Design review of a minibinder against a DUF374 domain-containing protein

The target was a DUF374 domain-containing protein from Bacilli, and this sequence may represent just one domain of it: MFKKFKRNMQIKKYTLLGNAIKETYLKNYDKITNHVELSDDVFIKQFIIVSWHQGIGAMLHFLLVTKPPKLAVIMSNNPQNFICIPLFEHLNIEIIRQDENDTNAFARAKQIHHYLTEGYSIFNFSDGPNGPSKVFKKDMLFFSKKYKIPILPLIATADNYTLLRKSWDQSYLLNAKTSQFWVRNDVSMVVTDLEKDALTITKQLNELESELFELRDSTK

Its binding site combined a helix near the N terminus, a patch on a second helix, and a stretch of loop. The starting design was a helical minibinder of 67 residues: MSSKEFFDALVDFVEKNGDEDTRKVFRELKSFDDDDDDLLSYAIAYLAFLFPDDEYIERLRRAAEES

A model of the two together, with the target as the first chain:
């Protein structure tokens, strides 16, 4: 009971700041020039979308711009992740969580199954929730193989941001100086071999990131 | 400096420079009275958004990174 009380207080404080951050994103996202290079079928066809956790601040902007229908996001139950929940709720994005009171993989898999069979796309930061940074975790590849739903590697970035200095992922949030945003996906694939395909998708994500960082940096 | 001490400096800044909505947020955050490095990082990022190029916020960010 005392652990749960402390956890609930942590969730409350991160949610409070998350509401403030949501409001700043809502006030300013219209002023950003968006360089969107997505396949025509993104958010029309069902995908398991994967990215690196570092880009979460740019990803929040991406979701504001595209307002995807039928999207569920995988999110751990760490209190810090509640910084993002107000914006997801604003966008009617479904949240698949690992509750501390229900930590088994079965409960998460049941939620993933539900949303995939209901035609939802799923978004996951594949090095999350706790890293190591840019080390691809294969749990979503199982669902791609099982349900024959393609993995879509996707990277987003922005020209200006505020770095979250002590985070394991060197994540950042967009700020008032953000003026340009880039998002791009690579070729999707239905997984057939978890180990081999994890390496391929990791390479795709890292190459996308390098390409987008070059575009971003050429504008400075 | 601890995360709490950095956070108290942010609250003081907000009292002087923020609007009433921002003051309410930071007063409520302060009421949790804990030493939380992750919360500090997000709070600094939020203030850097509201006060872009503010030299004091940038100095606090850098000092917090080094501690």

On the target, the first of those helices offered a largely nonpolar face of Tyr14, Leu16, Leu17, Ala20 and Ile21, with Lys12 and Lys13 at one end. The second contributed Gln80 and Ile83, and the loop mixed leucines with the basic Arg165, Lys166 and Lys177. The binder laid its third helix across this surface, with its second and fourth helices alongside.

All structures and binding outcomes described here were computed, and none was measured. Each round altered the best design so far, called the template, and was judged against it.

Round 1 made the change F7L in the binder's first helix, and the predicted binding call was a gain. Neither phenylalanine nor leucine kept up a contact with the target from this position. Elsewhere, binder Leu29 stopped touching target Lys13. The contacts did not explain the improvement, although a smaller nonpolar side chain might have altered how the binder's own helices settled together. F7L was carried forward.

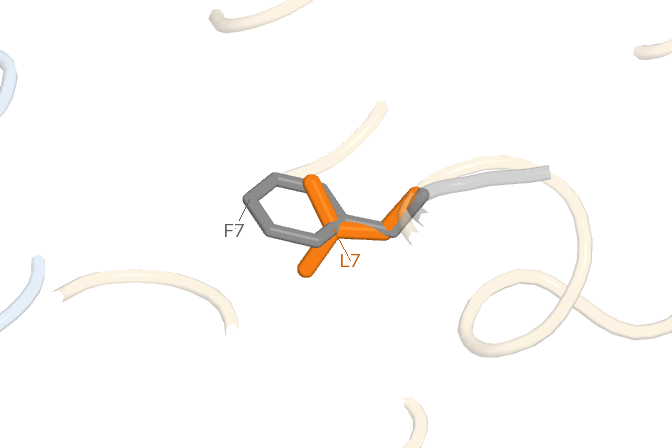
F7L is shown with the old side chain in gray and the new one in orange; target residues, blue in close-ups, are too distant to be drawn here. Each close-up shows one of several predicted models, with close polar atoms joined by dashes; some don't hold up in repeat predictions, and the text doesn't count them.

Round 2 paired E28F in the second helix with A43L in the third, and with both in place the modelled binder appeared to underperform the template by a wide margin. Binder Glu28 had rested against target Leu16, and phenylalanine reached Lys12 as well. Binder Ala43 had only grazed target Leu17, whereas leucine pressed against it. Binder Leu29 also regained target Lys13, but binder Asp34 lost its hydrogen bond to target Gln10, and binder Tyr46 lost touch with target Thr24. The added bulk may have disturbed the fit, though neither change could be blamed individually. Both were dropped.

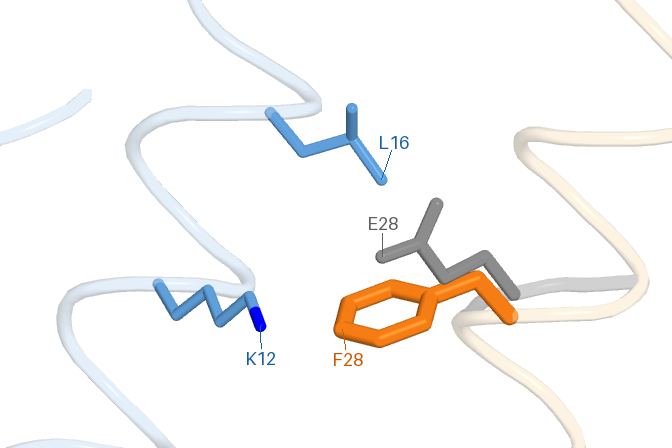
E28F is shown beside target Lys12 and Leu16.

In round 3, the binder bearing V25Y and S67E was predicted to engage the target far less tightly than the template did. Binder Val25, in the second helix, had sat against target Leu16. The binder's terminal Ser67 had made a hydrogen bond to target Arg165 and a backbone hydrogen bond to Lys166. The variant could not be placed reliably on the target, so its contacts were unknown. Tyrosine may have been too large for the valine's space, or glutamate may have disrupted the terminal hydrogen bonds. The template stood.

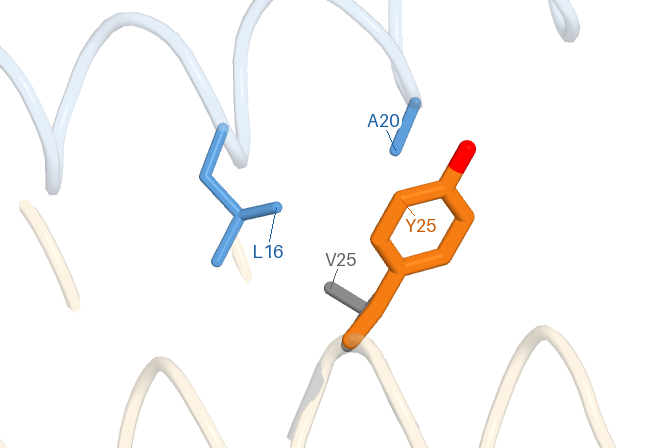
V25Y is shown with target Leu16 and Ala20.

Round 4's variant, L39N in the third helix, was annotated as lowering predicted affinity. Binder Leu39 had lain against target Lys13 and Tyr14, with a backbone hydrogen bond to the latter. Asparagine still touched both and added Leu17, but that bond disappeared. Binder Asp36 also lost its salt bridge to target Lys13 and its hydrogen bond to Tyr14. New contacts from binder Leu29 to target Lys13, and a salt bridge from binder Asp37 to target Lys166, did not compensate. A polar amide probably suited this spot poorly, since it would give up water for mostly nonpolar neighbours. Leucine stayed.

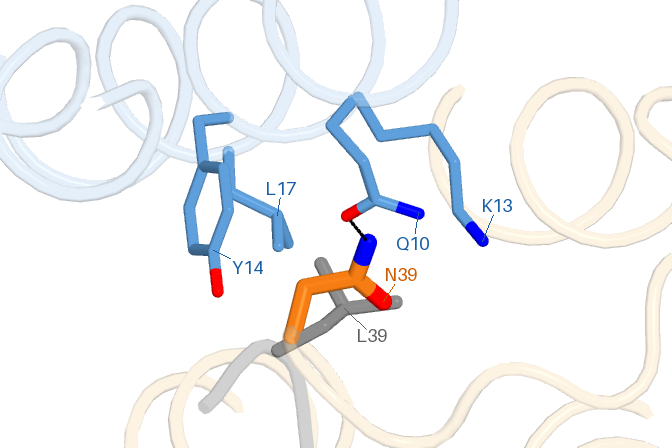
L39N is shown among target Gln10, Lys13, Tyr14 and Leu17.

Round 5 tried Y46Q in the third helix, and the model estimated that it left binding about the same. Binder Tyr46 had covered target Leu17, Ala20, Ile21 and Thr24. Glutamine kept all but Thr24 and formed a hydrogen bond to the backbone of Ala20. Its methylene groups and amide tip apparently offered a fair exchange for the ring, suggesting that this position did not require an aromatic residue. With no clear advantage to the change, the template kept tyrosine.

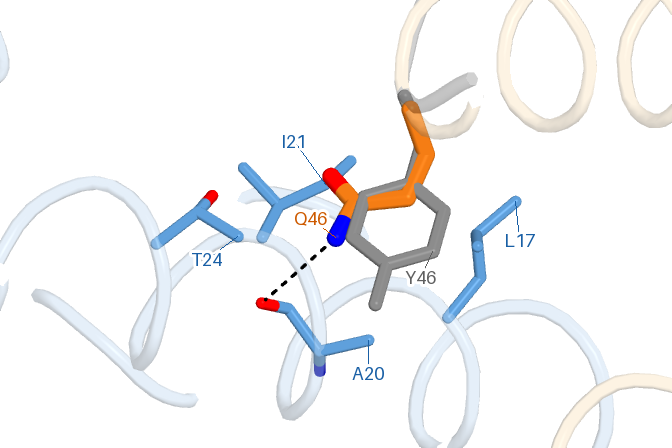
Y46Q is shown against target Leu17, Ala20, Ile21 and Thr24.

For S41G in round 6, the computed binding call was essentially no change. Binder Ser41, in the third helix, had touched target Arg165 and hydrogen-bonded to its backbone. Glycine gave up those interactions and merely brushed target Leu164. The serine's bond was therefore probably worth little, as often happens when water can satisfy the same groups. The change was not adopted.

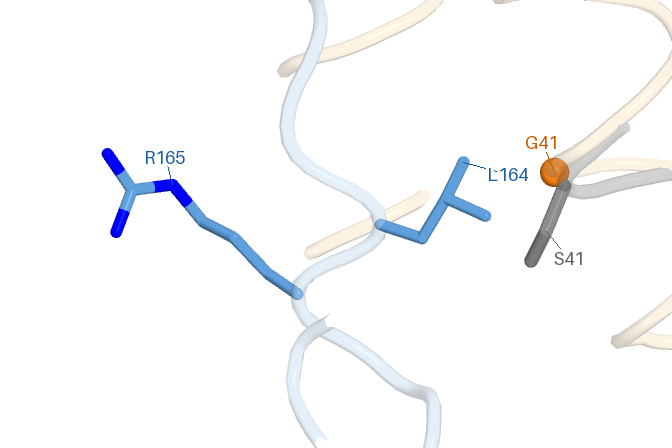
S41G is shown near target Leu164 and Arg165.

With D38F in place in round 7, the modelled binder appeared to outbind the template. Binder Asp38, near the start of the third helix, had contacted target Gln80 and formed a hydrogen bond with it. Phenylalanine lost that bond but stayed against Gln80 while reaching target Tyr14 and Ile83. Meanwhile, target Tyr14 lost its backbone hydrogen bond with binder Leu39 and its contact with binder Tyr42, and binder Pro52 parted from target Lys177. Covering an aromatic and aliphatic patch with a ring, in place of a charged group, plausibly outweighed those losses. D38F joined F7L in the template.

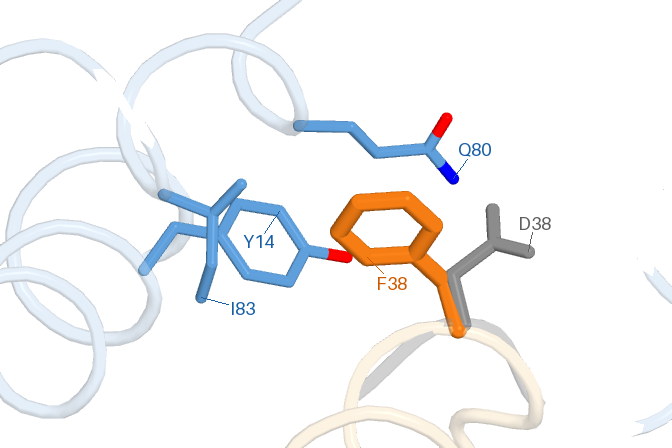
D38F is shown with target Tyr14, Gln80 and Ile83.

In round 8, the binder bearing Y46I was expected to hold the target far less tightly than the template did. The tyrosine had spanned target Leu17, Ala20, Ile21 and Thr24, but no dependable bound arrangement emerged with isoleucine. Because glutamine had been tolerated here, losing the ring was unlikely to be the whole cause. Isoleucine branches close to the backbone and has no polar tip, and either feature might have mattered. The change was discarded.

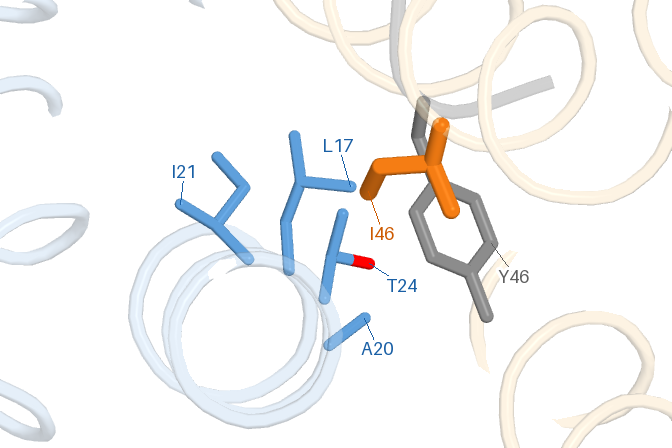
Y46I is shown beside target Leu17, Ala20, Ile21 and Thr24.

Round 9's variant, Y42I, was classed as affinity-lowering in the prediction. From the middle of the third helix, binder Tyr42 had linked the parts of the site, touching target Leu17, Ile21, Ile83, Leu164 and Leu173. Isoleucine retained these except for Leu173. Binder Asp36 also stopped leaning on target Tyr14, while target Arg165 lost a salt bridge with binder Asp37 and a backbone hydrogen bond with binder Ser41. Nonpolar character alone seemed insufficient, and the tyrosine's reach probably helped seat the helix. Tyr42 was retained.

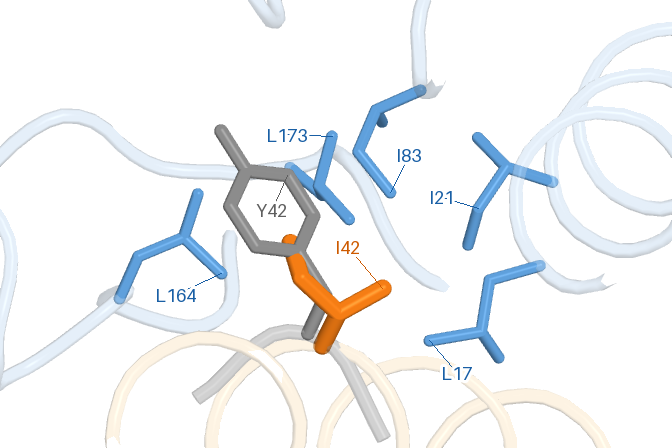
Y42I is shown among target Leu17, Ile21, Ile83, Leu164 and Leu173.

Round 10 introduced P52W, which the model estimated to diminish binding sharply. Binder Pro52, in the loop after the third helix, had rested on target Ala176. The tryptophan variant gave no trustworthy complex from which to read new contacts. Proline restricts the backbone and takes up little room, so the change may have loosened the turn, crowded the target's loop, or both. Proline stayed.

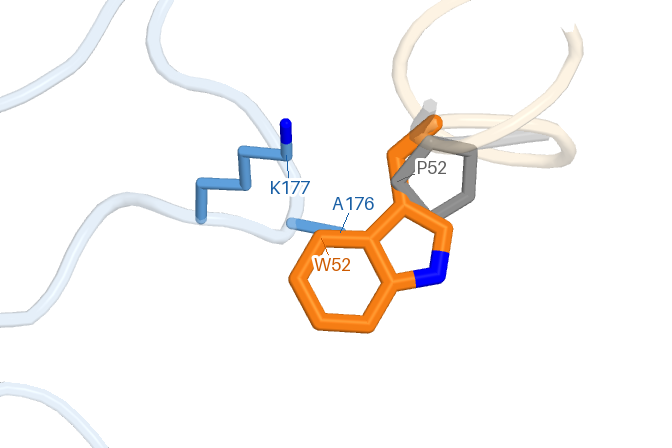
P52W is shown next to target Ala176 and Lys177.

For D36W in round 11, the predicted binding call was a large loss. Binder Asp36, in the loop before the third helix, had formed a salt bridge with target Lys13 and both touched and hydrogen-bonded to Tyr14. The variant's position on the target was too uncertain to interpret. Tryptophan could not supply the negative charge and needed much more space, which suggested that a small acidic residue suited this edge of the site. The template was unchanged.

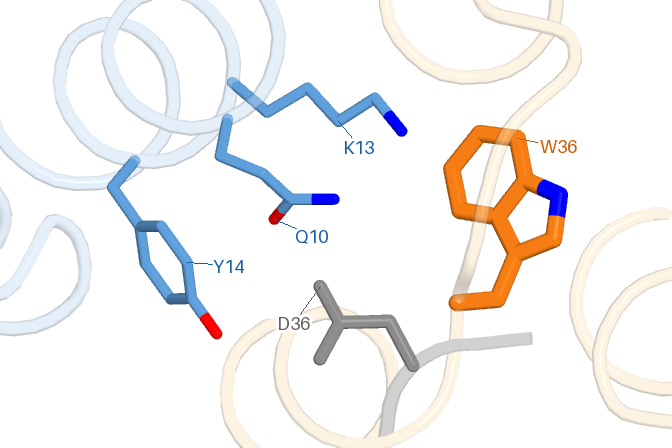
D36W is shown with target Gln10, Lys13 and Tyr14.

Round 12 combined Y46H with R61K, and with both in place the binder appeared, by computation, to outbind the template. Binder His46 kept the tyrosine's contacts with target Leu17, Ala20 and Ile21 but let go of Thr24. In the fourth helix, binder Arg61 had only skimmed target Thr162, whereas lysine settled against it, despite lying near the like charge of target Arg165. Binder Val25 gained target Ala20 and binder Phe49 gained target Leu174, while binder Asp37 and Ser41 lost their interactions with target Arg165.

Histidine shares with tyrosine and glutamine a polar group and an unbranched beta carbon, which could explain why it was accommodated where isoleucine was not. Neither change was tested alone, however, so the gain belonged to the pair. Both entered the template.

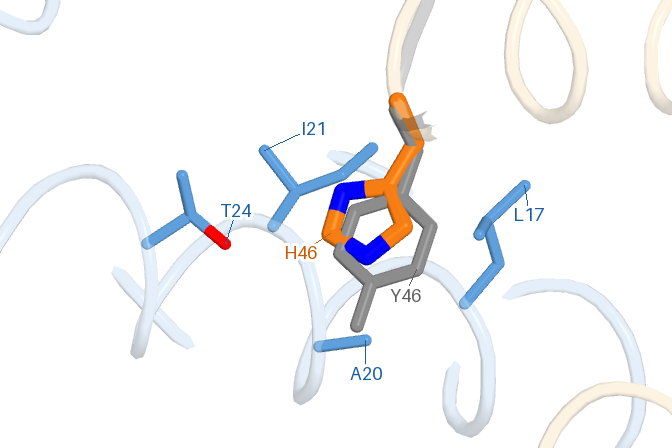
Y46H is shown against target Leu17, Ala20, Ile21 and Thr24.

In round 13, the binder bearing E28I was modelled as engaging the target much less tightly than the template did. Binder Glu28 had touched target Leu16, and isoleucine added Leu17, but the whole binder shifted. Binder Val25 and Leu29 came away from target Leu16, and binder Phe32 exchanged target Met9 for Tyr14. Binder Asp21 gained a salt bridge to target Lys27, and binder Ser31 a backbone hydrogen bond to target Lys13. A nonpolar residue here may have drawn the second helix into a poorer fit, a reading compatible with round 2, although E28F had not been tested alone. Glutamate stayed.

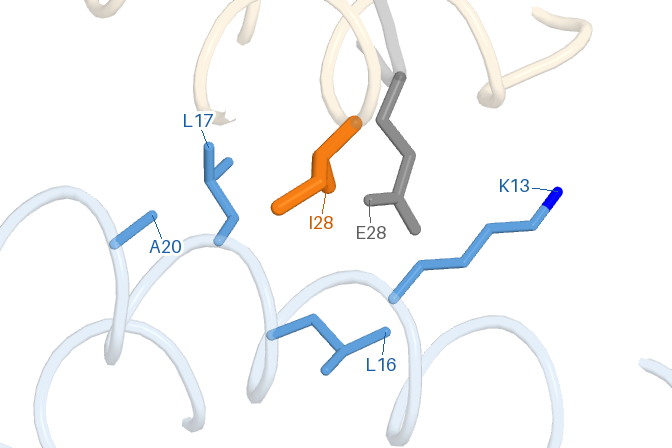
E28I is shown with target Lys13, Leu16, Leu17 and Ala20, with the old binder laid onto the new pose.

Round 14's variant, A45T in the third helix, was annotated as strongly lowering predicted affinity. Binder Ala45 had been in light contact with target Thr162, Leu164 and Leu173. Threonine bore more firmly on Thr162 and Leu173, and binder Glu65 gained a salt bridge to target Arg165. These added contacts did not account for the loss. Possibly the space was too tight for a branched, hydroxyl-bearing side chain, and threonine also favors helices less than alanine does. The change was rejected.

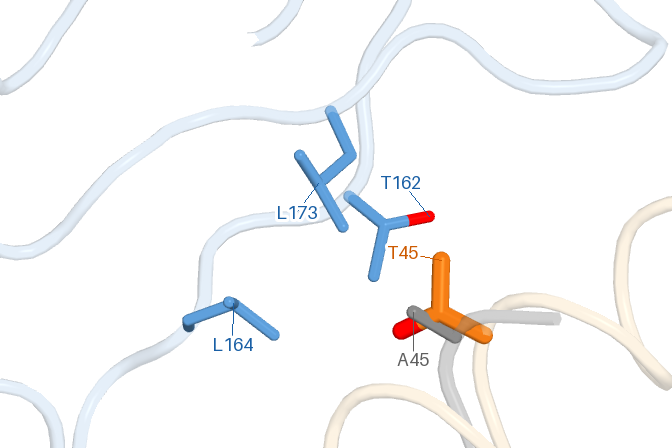
A45T is shown beside target Thr162, Leu164 and Leu173.

Round 15 put E28I and A45T together, and the model estimated that they greatly diminished binding. In the template, binder Glu28 had met target Leu16, and binder Ala45 had lain just within reach of target Thr162, Leu164 and Leu173. The double variant had no reliable placement. Each change had been harmful alone, and neither rescued the other, so the template stood.

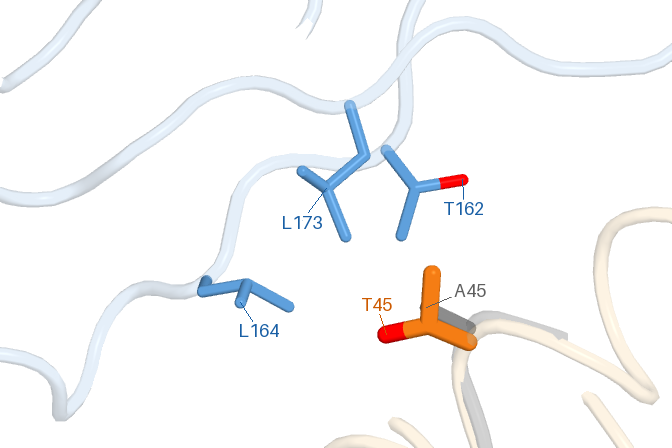
A45T is shown with target Thr162, Leu164 and Leu173, with the variant laid onto the earlier design's pose.

The best design overall came from round 12 and carried F7L, D38F, Y46H and R61K. It was predicted to bind far better than the starting design, and its interface was modelled with confidence. Its sequence was: MSSKEFLDALVDFVEKNGDEDTRKVFRELKSFDDDDDFLLSYAIAHLAFLFPDDEYIERLKRAAEES

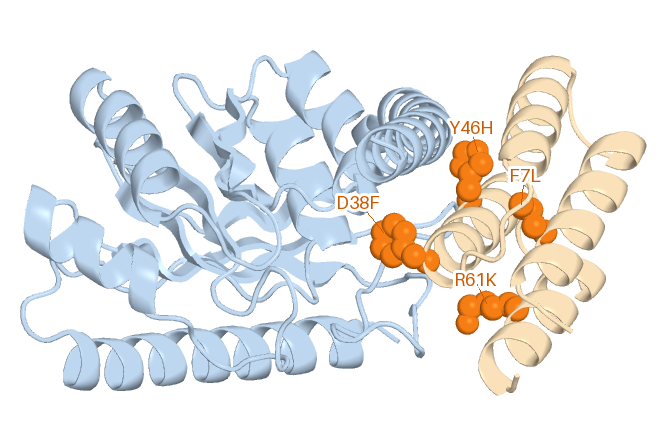
The whole final complex is shown with the target in pale blue, the binder in pale orange, and the side chains that differ from the start as orange spheres.

Taken together, the predictions favored a binder whose third helix covered the target's nonpolar surface with well-fitted side chains. That meant binder Phe38 against target Tyr14 and Ile83, binder Leu39 against target Lys13, Tyr14 and Leu17, and the long ring of binder Tyr42 reaching target Ile83, Leu164 and Leu173. Binder position 45 did better as a small alanine. Position 46 accepted tyrosine, glutamine or histidine, the last tested only alongside Lys61, while the side chain of Ser41 seemed dispensable. Away from the interface, binder Leu7 was preferred for reasons the contacts left open.

Around that core, the predictions favored keeping binder Asp36 paired with target Lys13, Glu28 on the second helix, and Pro52 in the turn. Binder Phe32 and Phe49 supplied further packing, and binder Asp34 and Asp53 met target lysines, although none of these was varied. The changes to avoid were a polar amide at binder position 39, beta-branched residues at 42, 45 or 46, bulky nonpolar residues at 28, and tryptophan at 36 or 52. Extra contacts alone were a poor guide to predicted binding, which seemed to depend more on matching each side chain's shape and polarity to its part of the site.